Side-chain swaps in a nanobody against a bacterial antibiotic biosynthesis monooxygenase

The target is an antibiotic biosynthesis monooxygenase from bacteria, possibly a single domain of the protein.

Target sequence: MVVVVFRSRLKEGGEAELGKVGMRMYELASAMPGFLSYKDFVAEDGENVSIIEFDSIETVDAWREHPEHREAQRRARTEFFTEYQIQVCTPVRERAFKG

The binder is a nanobody (VHH) of 126 residues, with three binding loops called CDR1, CDR2 and CDR3.

Starting sequence: EVQLVESGGGLVQAGGSLRLFCAASGFTYDSPASAWLRQAPGKRREWVADILLSGRTSYADSVKDRFTISRDNAKNTVSLQMNSLKPEDTAIYFCARTRLFYYDFYDRSERQYAYWGQGTQVTVSS

This is the structural model for those sequences.
């Protein structure tokens, strides 16, 4: 299992165009055979965190190399975000409970 | 305001077919996943099938190879083709959607879905 953590803060006024690009990136991710989950969160201070899960690093690499995803990242650096960070992670330890 | 409206339910003999439709209105963006769930008399609501925005589909084991979920983006509808119907398929069928930017493959529970239709009755007689 591979976990992608994407943290960002939006430029003022970028919300509508970012929403369109974000939905397209979700479409591309969810088309990958090993796609497991995509969950967005917004902190009280305005930071966005996306947590995306795939079954393998190969699936993550295929998603990241897609031409539309690469173009979206290029645009994000100049048009949508004041800051962002992406971490591609593997779980070292896991515990889960489902009540 | 957002709405989901089911149609196409009715009475059918065992072995027959029905096609359900779910019309969506008022959504600014398509949801990550659209689904059908059903509730038989005296039972809990159970997941039947889903379709992701990408077009990927999944089915409960009890309906696999008999039911087909599909989406028509031009008409903003999701449908469920139900073939080889059995009396145990008798239920109220609900269409549902996740909230934006939310999907968990391992969560088949109704809690995953933020938007619901009112349901349409399907009755399969023996």
């Amino acid at each position: 299992m591979v976990v992608v953590v994407f943290r960002s803060r939006l430029k003022e006024g970028g919300e509508a165009e970012l929403g369109k690009v974000g939905m397209r990136m979700y479409e591309l991710a969810s088309a990958m055979p090993g796609f497991l989950s995509y969950k967005d969160f917004v902190a009280e201070d305005g930071e966005n965190v996306s947590i995306i899960e795939f079954d393998s690093i190969e699936t993550v690499d295929a998603w990241r190399e897609h031409p539309e995803h690469r173009e979206a990242q290029r645009r994000a650096r100049t048009e949508f975000f004041t800051e962002y960070q992406i971490q591609v992670c593997t779980p070292v330890r896991e515990r889960a409970f489902k009540g | 305001e957002v709405q989901l409206v089911e149609s196409g339910g009715g009475l059918v003999q065992a072995g027959g077919s029905l096609r359900l439709f779910c019309a969506a209105s008022g959504f600014t963006y398509d949801s990550p996943a659209s689904a059908w769930l059903r509730q038989a008399p005296g039972k809990r609501r159970e997941w039947v099938a889903d379709i992701l925005l990408s077009g990927r589909t999944s089915y409960a084991d009890s309906v696999k190879d008999r039911f087909t979920i599909s989406r028509d983006n031009a008409k903003n509808t999701v449908s469920l083709q139900m073939n080889s119907l059995k009396p145990e398929d008798t239920a109220i069928y609900f269409c549902a959607r996740t909230r934006l930017f939310y999907y968990d493959f391992y969560d088949r529970s109704e809690r995953q879905y933020a938007y619901w239709g009112q349901g349409t009755q399907v009755t399969v007689s023996s």

The site on the target includes a helical stretch from A16 to A31, the loop after it, and a strand from L36 to F41, with E53 and K98 nearby. Numbering runs sequentially along each chain and follows no antibody scheme. All structures and outcomes here come from computation, and none has been measured in an experiment. Each round alters the current lead, which at first is the starting design.

1. Q: What happens with S to T at position 54 and Y to N at position 102?

A: Predicted affinity is far lower. In the current lead, binder S54 in CDR2 hydrogen-bonds to target S30, and binder Y102 in CDR3 lies against target K39. Threonine adds a branch and asparagine removes a ring, so either could disturb the fit, but the variant cannot be placed reliably enough to tell.

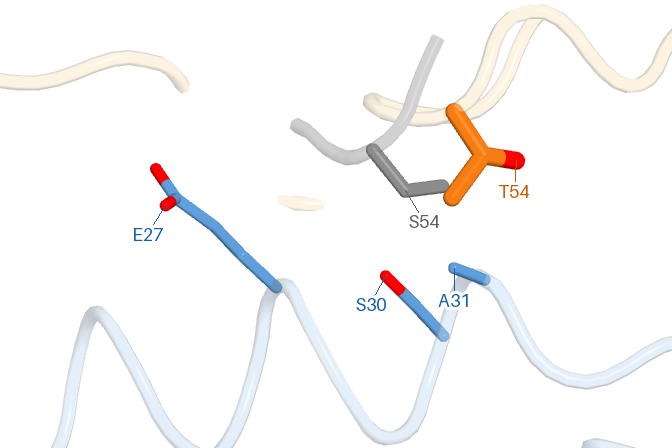
S to T at position 54 near target E27, S30 and A31, with the old side chain gray, the new one orange and target residues blue. Throughout, dashed lines are the polar contacts of just the one model drawn; only those that persist from model to model count as bonds in the text.

2. Q: How does the design fare with L to H at position 53 and Y to I at position 103?

A: It ranks far worse. Binder L53 rests on target Y26 and E27, while binder Y103 meets the rings of target Y26 and F35. The new contacts are uncertain, but a polar histidine and a shorter isoleucine plausibly cover this aromatic patch less well.

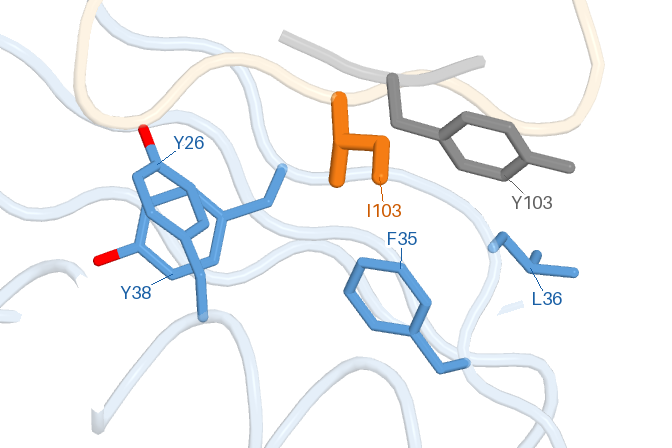
Y to I at position 103, with target Y26, F35, L36 and Y38.

3. Q: What follows from Y to R at position 103 and Y to F at position 106?

A: The modelled interaction gets much weaker, and no dependable structure emerges. Binder Y106 touches target L36, as phenylalanine presumably could. The likelier culprit is arginine, which puts a charge where binder Y103 sits among target rings and forms a backbone hydrogen bond with target Y38.

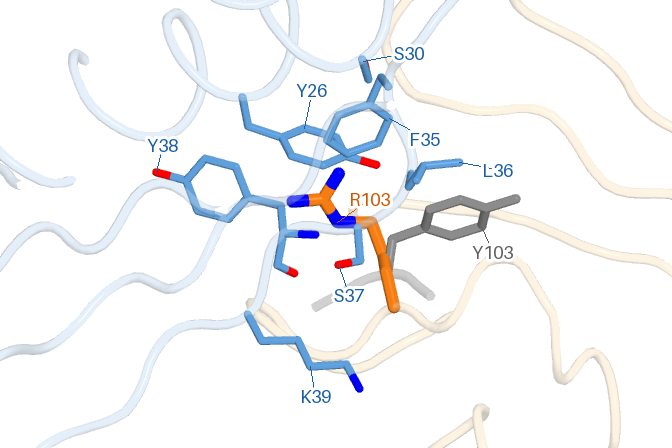
Y to R at position 103, overlaid on the earlier design's pose, with target Y26, F35 and Y38.

4. Q: What is the effect of P to F at position 32 and R to E at position 108?

A: The variant is expected to be a weaker binder. Binder P32 in CDR1 leans on target Y26 and hydrogen-bonds to it through its backbone, whereas binder R108 has no lasting target partner. With the variant's placement unresolved, added bulk and reversed charge both remain possible causes.

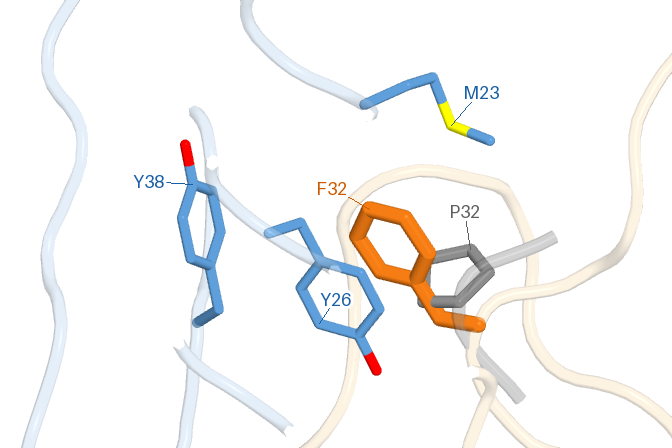
P to F at position 32, with target M23, Y26 and Y38.

5. Q: Where do Y to I at position 102 and Y to F at position 103 leave the design?

A: It ranks far below the current lead, with no trustworthy model of its contacts. The binder loses the ring that lies on target K39, as well as the hydroxyl of its Y103. Phenylalanine is the milder swap, which casts suspicion on position 102 without proving the point.

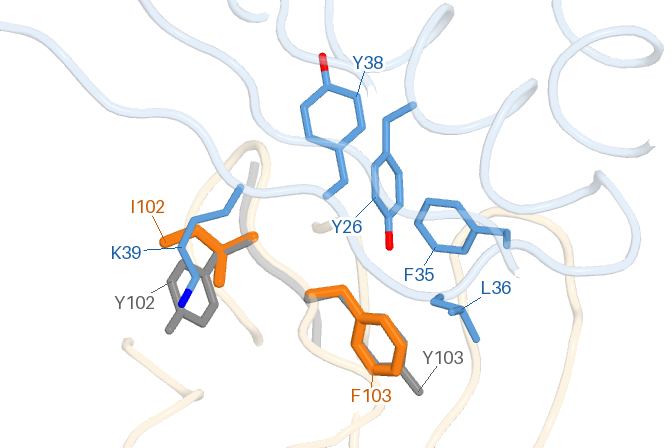
Y to F at position 103 and Y to I at position 102, with target Y26, F35, Y38 and K39.

6. Q: What comes of R to H at position 56 and F to N at position 101?

A: Predicted affinity falls sharply. Binder R56 hydrogen-bonds to the backbone of target M32 and F35, and binder F101 covers target G22, M23, Y38 and D40. Histidine probably lacks the reach and asparagine the nonpolar surface, although the variant's own arrangement is unclear.

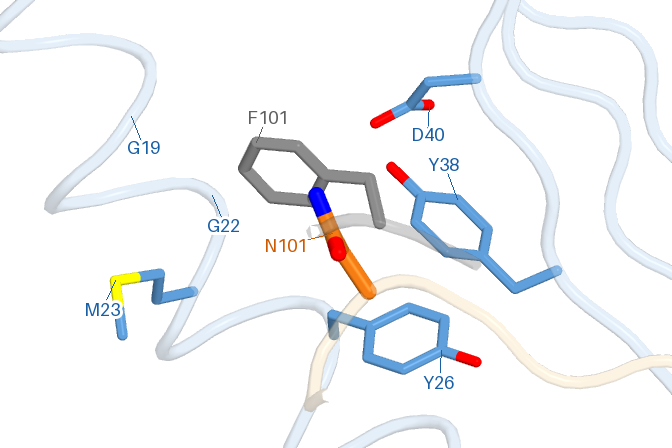
F to N at position 101, with target G22, M23, Y38 and D40.

7. Q: How do L to S at position 100 and Y to L at position 102 play out?

A: A much weaker binder is expected, and its position on the target is uncertain. Binder L100 only grazes target M23, while binder Y102 lies against target K39. Asparagine, isoleucine and leucine at 102 all accompany large losses, suggesting that a flat ring suits the lysine's hydrocarbon stem, though each comes with a second swap.

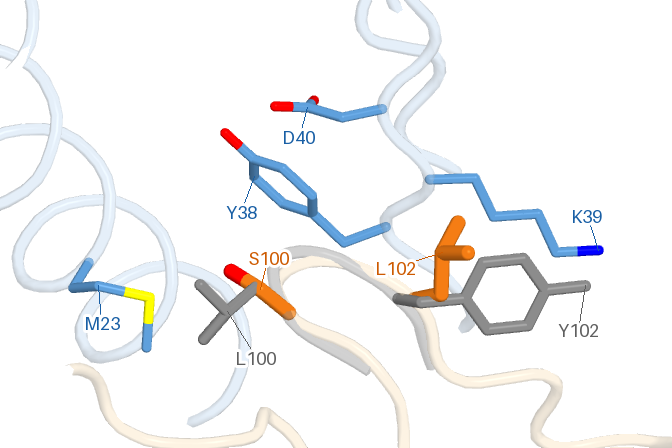
Y to L at position 102 and L to S at position 100, overlaid on the earlier design's pose, with target M23 and K39.

8. Q: What happens with P to M at position 32 and Y to R at position 106?

A: Predicted affinity is higher, and this variant becomes the current lead. Binder M32 keeps proline's contacts with target Y26. Binder R106 still touches target L36 and adds a salt bridge to target E53. That charge pair may explain the gain, even though binder D104 now sits near the like-charged E53, but methionine could also contribute.

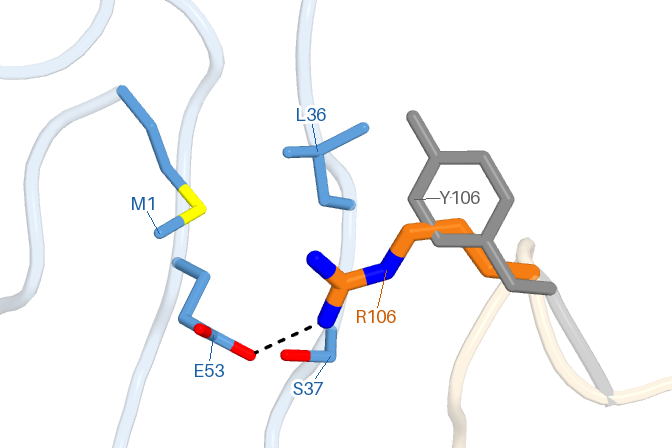
Y to R at position 106, with target L36, S37 and E53.

9. Q: What is the effect of Y to I at position 29 and S to H at position 54?

A: The ranking is about the same, so the current lead stays. Binder I29 gives up tyrosine's contacts with target G19 and M23, and binder H54 trades the hydrogen bond to target S30 for contact with target E27. Binder S31 now meets target M23, while binder M32 stops leaning on target Y26. The gains and losses may roughly cancel.

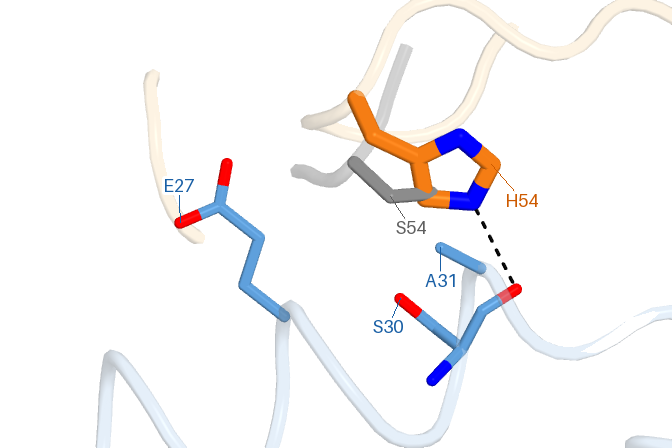
S to H at position 54, with target E27, S30 and A31.

10. Q: What follows from F to D at position 101 and F to Y at position 105?

A: The modelled interaction becomes far weaker, and the variant has no reliable placement. In the current lead, binder F101 covers target G22, M23, Y26 and D40, and binder F105 rests on target L36. Aspartate would bring a negative charge to a largely nonpolar patch beside the acidic D40, probably a greater disturbance than tyrosine's extra hydroxyl.

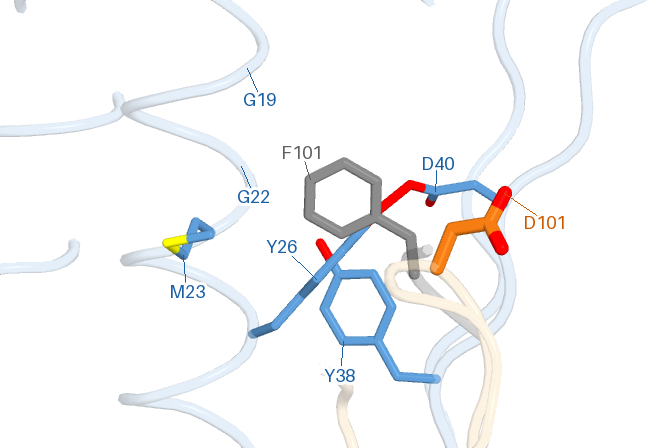
F to D at position 101, with target G22, M23, Y26 and D40.

11. Q: How does the design fare with F to V at position 101 and R to Y at position 106?

A: It ranks far worse. Binder V101 keeps the backbone hydrogen bond with target D40 but no longer reaches target G22 and M23. Binder Y106 loses the salt bridge to target E53 and gains a backbone hydrogen bond to target K98. The losses apparently outweigh both that bond and new CDR2 contacts with target S30.

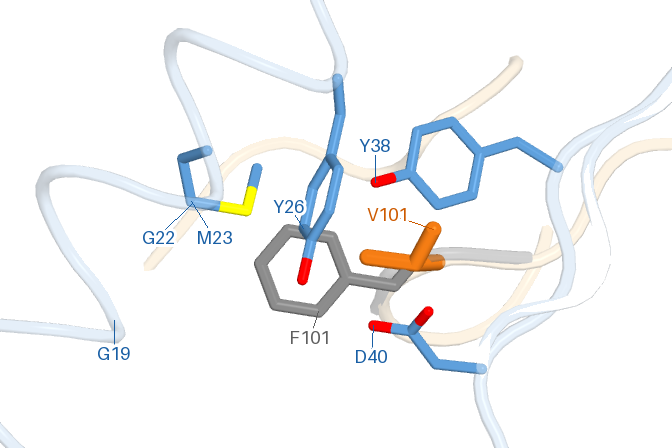
F to V at position 101, with target G22, M23, Y38 and D40.

12. Q: What comes of L to I at position 52 and L to V at position 100?

A: The variant is expected to be a stronger binder, and both swaps enter the current lead. Binder L52 only brushes target Y26, S30 and F35, whereas I52 settles against S30. Binder V100 loses leucine's faint contact with target M23. A closer fit from isoleucine's differently placed branch is a reasonable guess, though neither swap is tested alone.

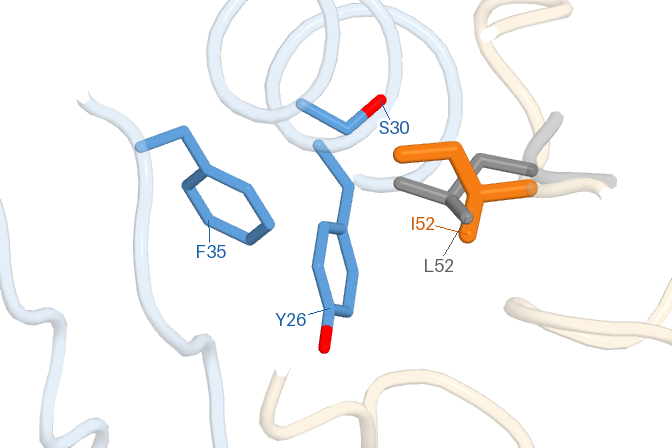
L to I at position 52, with target Y26, S30 and F35.

13. Q: Where do S to G at position 54 and R to K at position 106 leave the design?

A: Its predicted affinity is lower. Binder G54 hydrogen-bonds to target S30 through its backbone but lacks serine's packing against S30 and A31. Binder K106 preserves the salt bridge to target E53 yet loses target L36. Polar links survive at both positions, so the lost packing seems to matter.

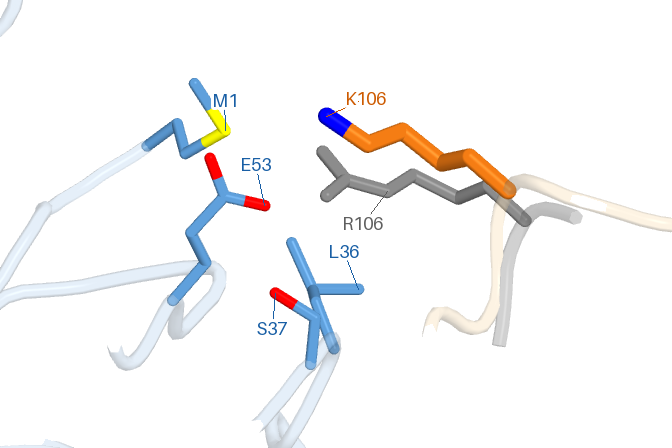
R to K at position 106, with target L36, S37 and E53.

14. Q: How do D to T at position 30 and S to T at position 54 play out?

A: The modelled interaction gets weaker. Either residue at binder position 30 only skims target M23. Binder T54 keeps contact with target A31 but loses both the packing and the hydrogen bond at target S30, perhaps because its extra methyl group turns the hydroxyl away.

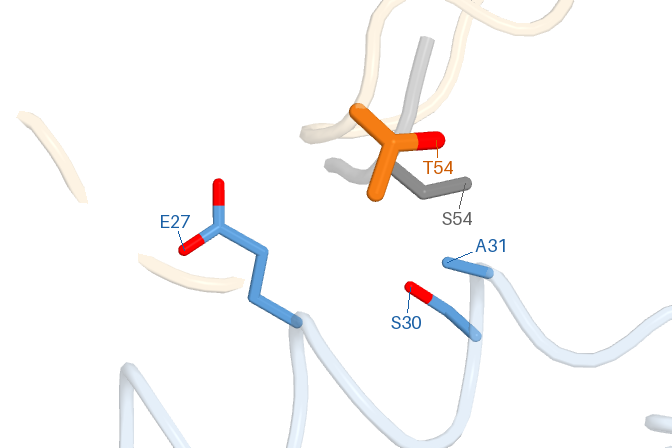
S to T at position 54, with target E27, S30 and A31.

15. Q: What happens with M to W at position 32 and L to K at position 53?

A: Predicted affinity drops a long way. In this comparison, neither residue at binder position 32 contacts the target consistently. Binder K53 touches target E27 as leucine does, with no salt bridge, and binder S54 stops packing against target S30. These small changes do not explain so large a loss.

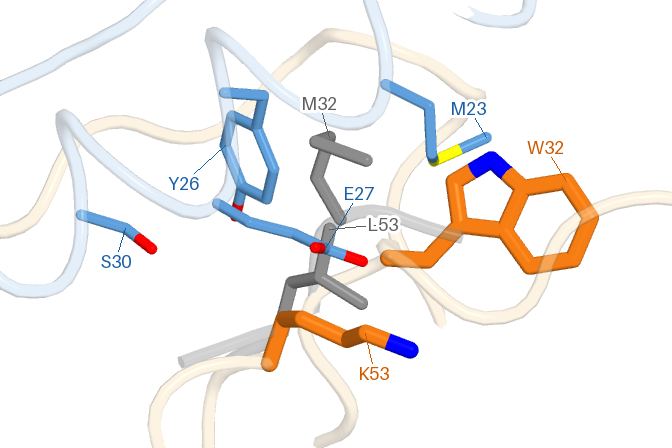
L to K at position 53 and M to W at position 32, with target M23, Y26, E27 and S30.

16. Q: What follows from V to L at position 100 and F to L at position 105?

A: The modelled interaction gets stronger, and the current lead takes both swaps. The restored binder L100 now rests on target M23, which valine does not steadily reach. Binder L105 keeps the packing and backbone hydrogen bond with target L36 and adds contact with target F35. Better nonpolar fit at either position could account for the gain.

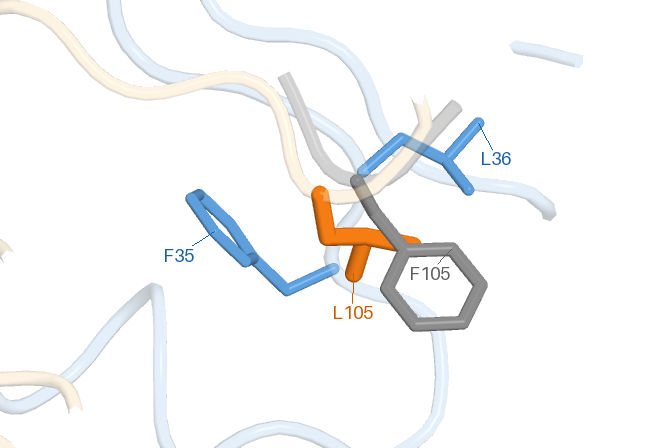
F to L at position 105, with target F35 and L36.

17. Q: What is the effect of R to P at position 56 and R to Y at position 111?

A: The variant ranks far worse. Binder R56 hydrogen-bonds to the backbone of target S30, A31 and M32, and proline, having no donor, loses all of this. Binder R99 also loses its bond to the backbone of target D40. Binder R111 has only a glancing contact with target K98 to give up, so position 56 is the likelier cause.

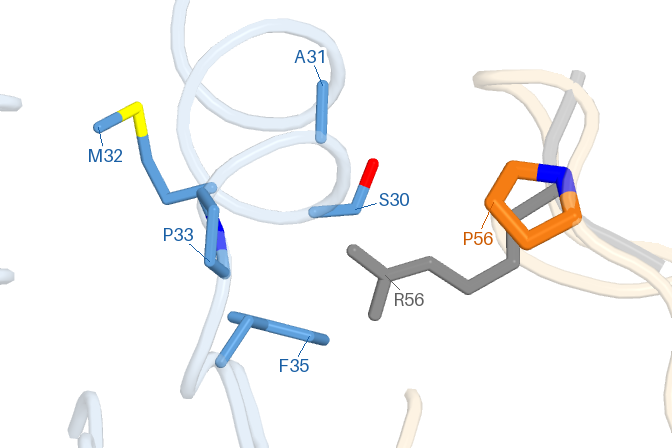
R to P at position 56, with target S30, A31 and M32.

18. Q: What comes of D to W at position 30 and R to H at position 56?

A: A weaker binder is expected. Binder H56 touches target A31 but makes none of arginine's bonds to the target backbone. Binder W30, like aspartate, hardly reaches target M23, while binder Y29 and M32 lose their packing on the helix. Both CDR1 and CDR2 may therefore share in the loss.

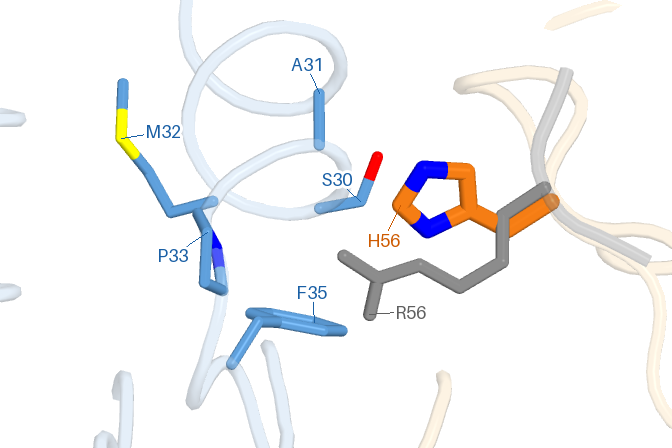
R to H at position 56, with target S30, A31 and M32.

19. Q: How does the design fare with F to R at position 101 and Y to R at position 103?

A: Predicted affinity is far lower, and the complex cannot be modelled with confidence. Binder F101 covers target G19, G22, M23 and D40, and binder Y103 meets target Y26 and F35. Flexible, charged side chains probably substitute poorly for rings on these mostly nonpolar surfaces.

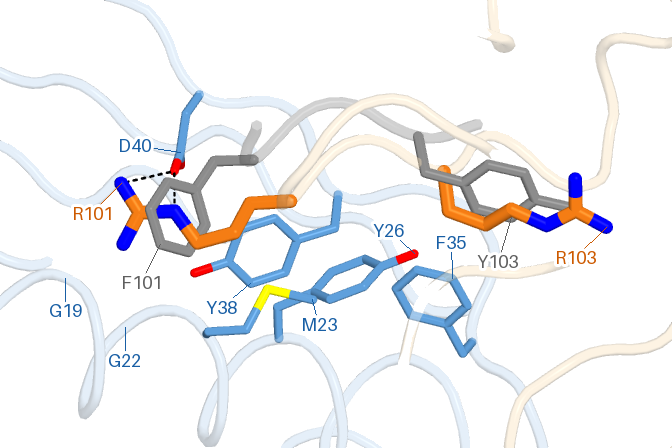
F to R at position 101 and Y to R at position 103, with target G22, M23, Y26, F35 and D40.

The best design overall comes from round 16. It ranks far better than the start, and its interface is predicted with confidence. It carries P to M at position 32, L to I at position 52, F to L at position 105 and Y to R at position 106.

Final sequence: EVQLVESGGGLVQAGGSLRLFCAASGFTYDSMASAWLRQAPGKRREWVADIILSGRTSYADSVKDRFTISRDNAKNTVSLQMNSLKPEDTAIYFCARTRLFYYDLRDRSERQYAYWGQGTQVTVSS

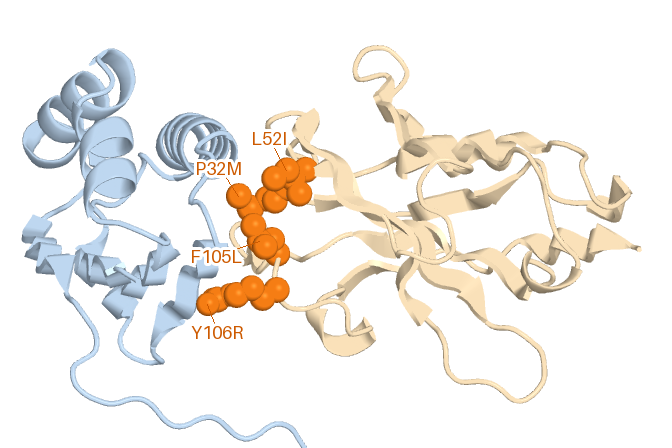
The whole final complex, with the target pale blue, the binder pale orange and side chains that differ from the start as orange spheres.

The predictions favor a CDR3 that runs along the target strand, with binder positions 101, 103 and 105 bonded backbone to backbone with target D40, Y38 and L36. They favor rings at binder positions 101 to 103: phenylalanine against the helix, tyrosine along target K39, and tyrosine against target Y26 and F35. Next, binder D104 pairs with target K39, binder L105 fits against target F35 and L36, and binder R106 combines packing with a salt bridge to target E53.

In CDR2, the preferred binder residues are the nonpolar I52 and L53, a small hydrogen-bonding S54 (though histidine appears tolerated), and a long donor, R56, reaching the backbone at the helix end. Binder Y29, M32 and L100 add nonpolar cover over target M23.

The predictions argue against charged or smaller side chains at binder positions 101 and 103, loss of the ring at 102, histidine or lysine at 53, glycine or threonine at 54, and proline or histidine at 56. Because every round pairs two swaps, each of these single-position preferences remains an inference.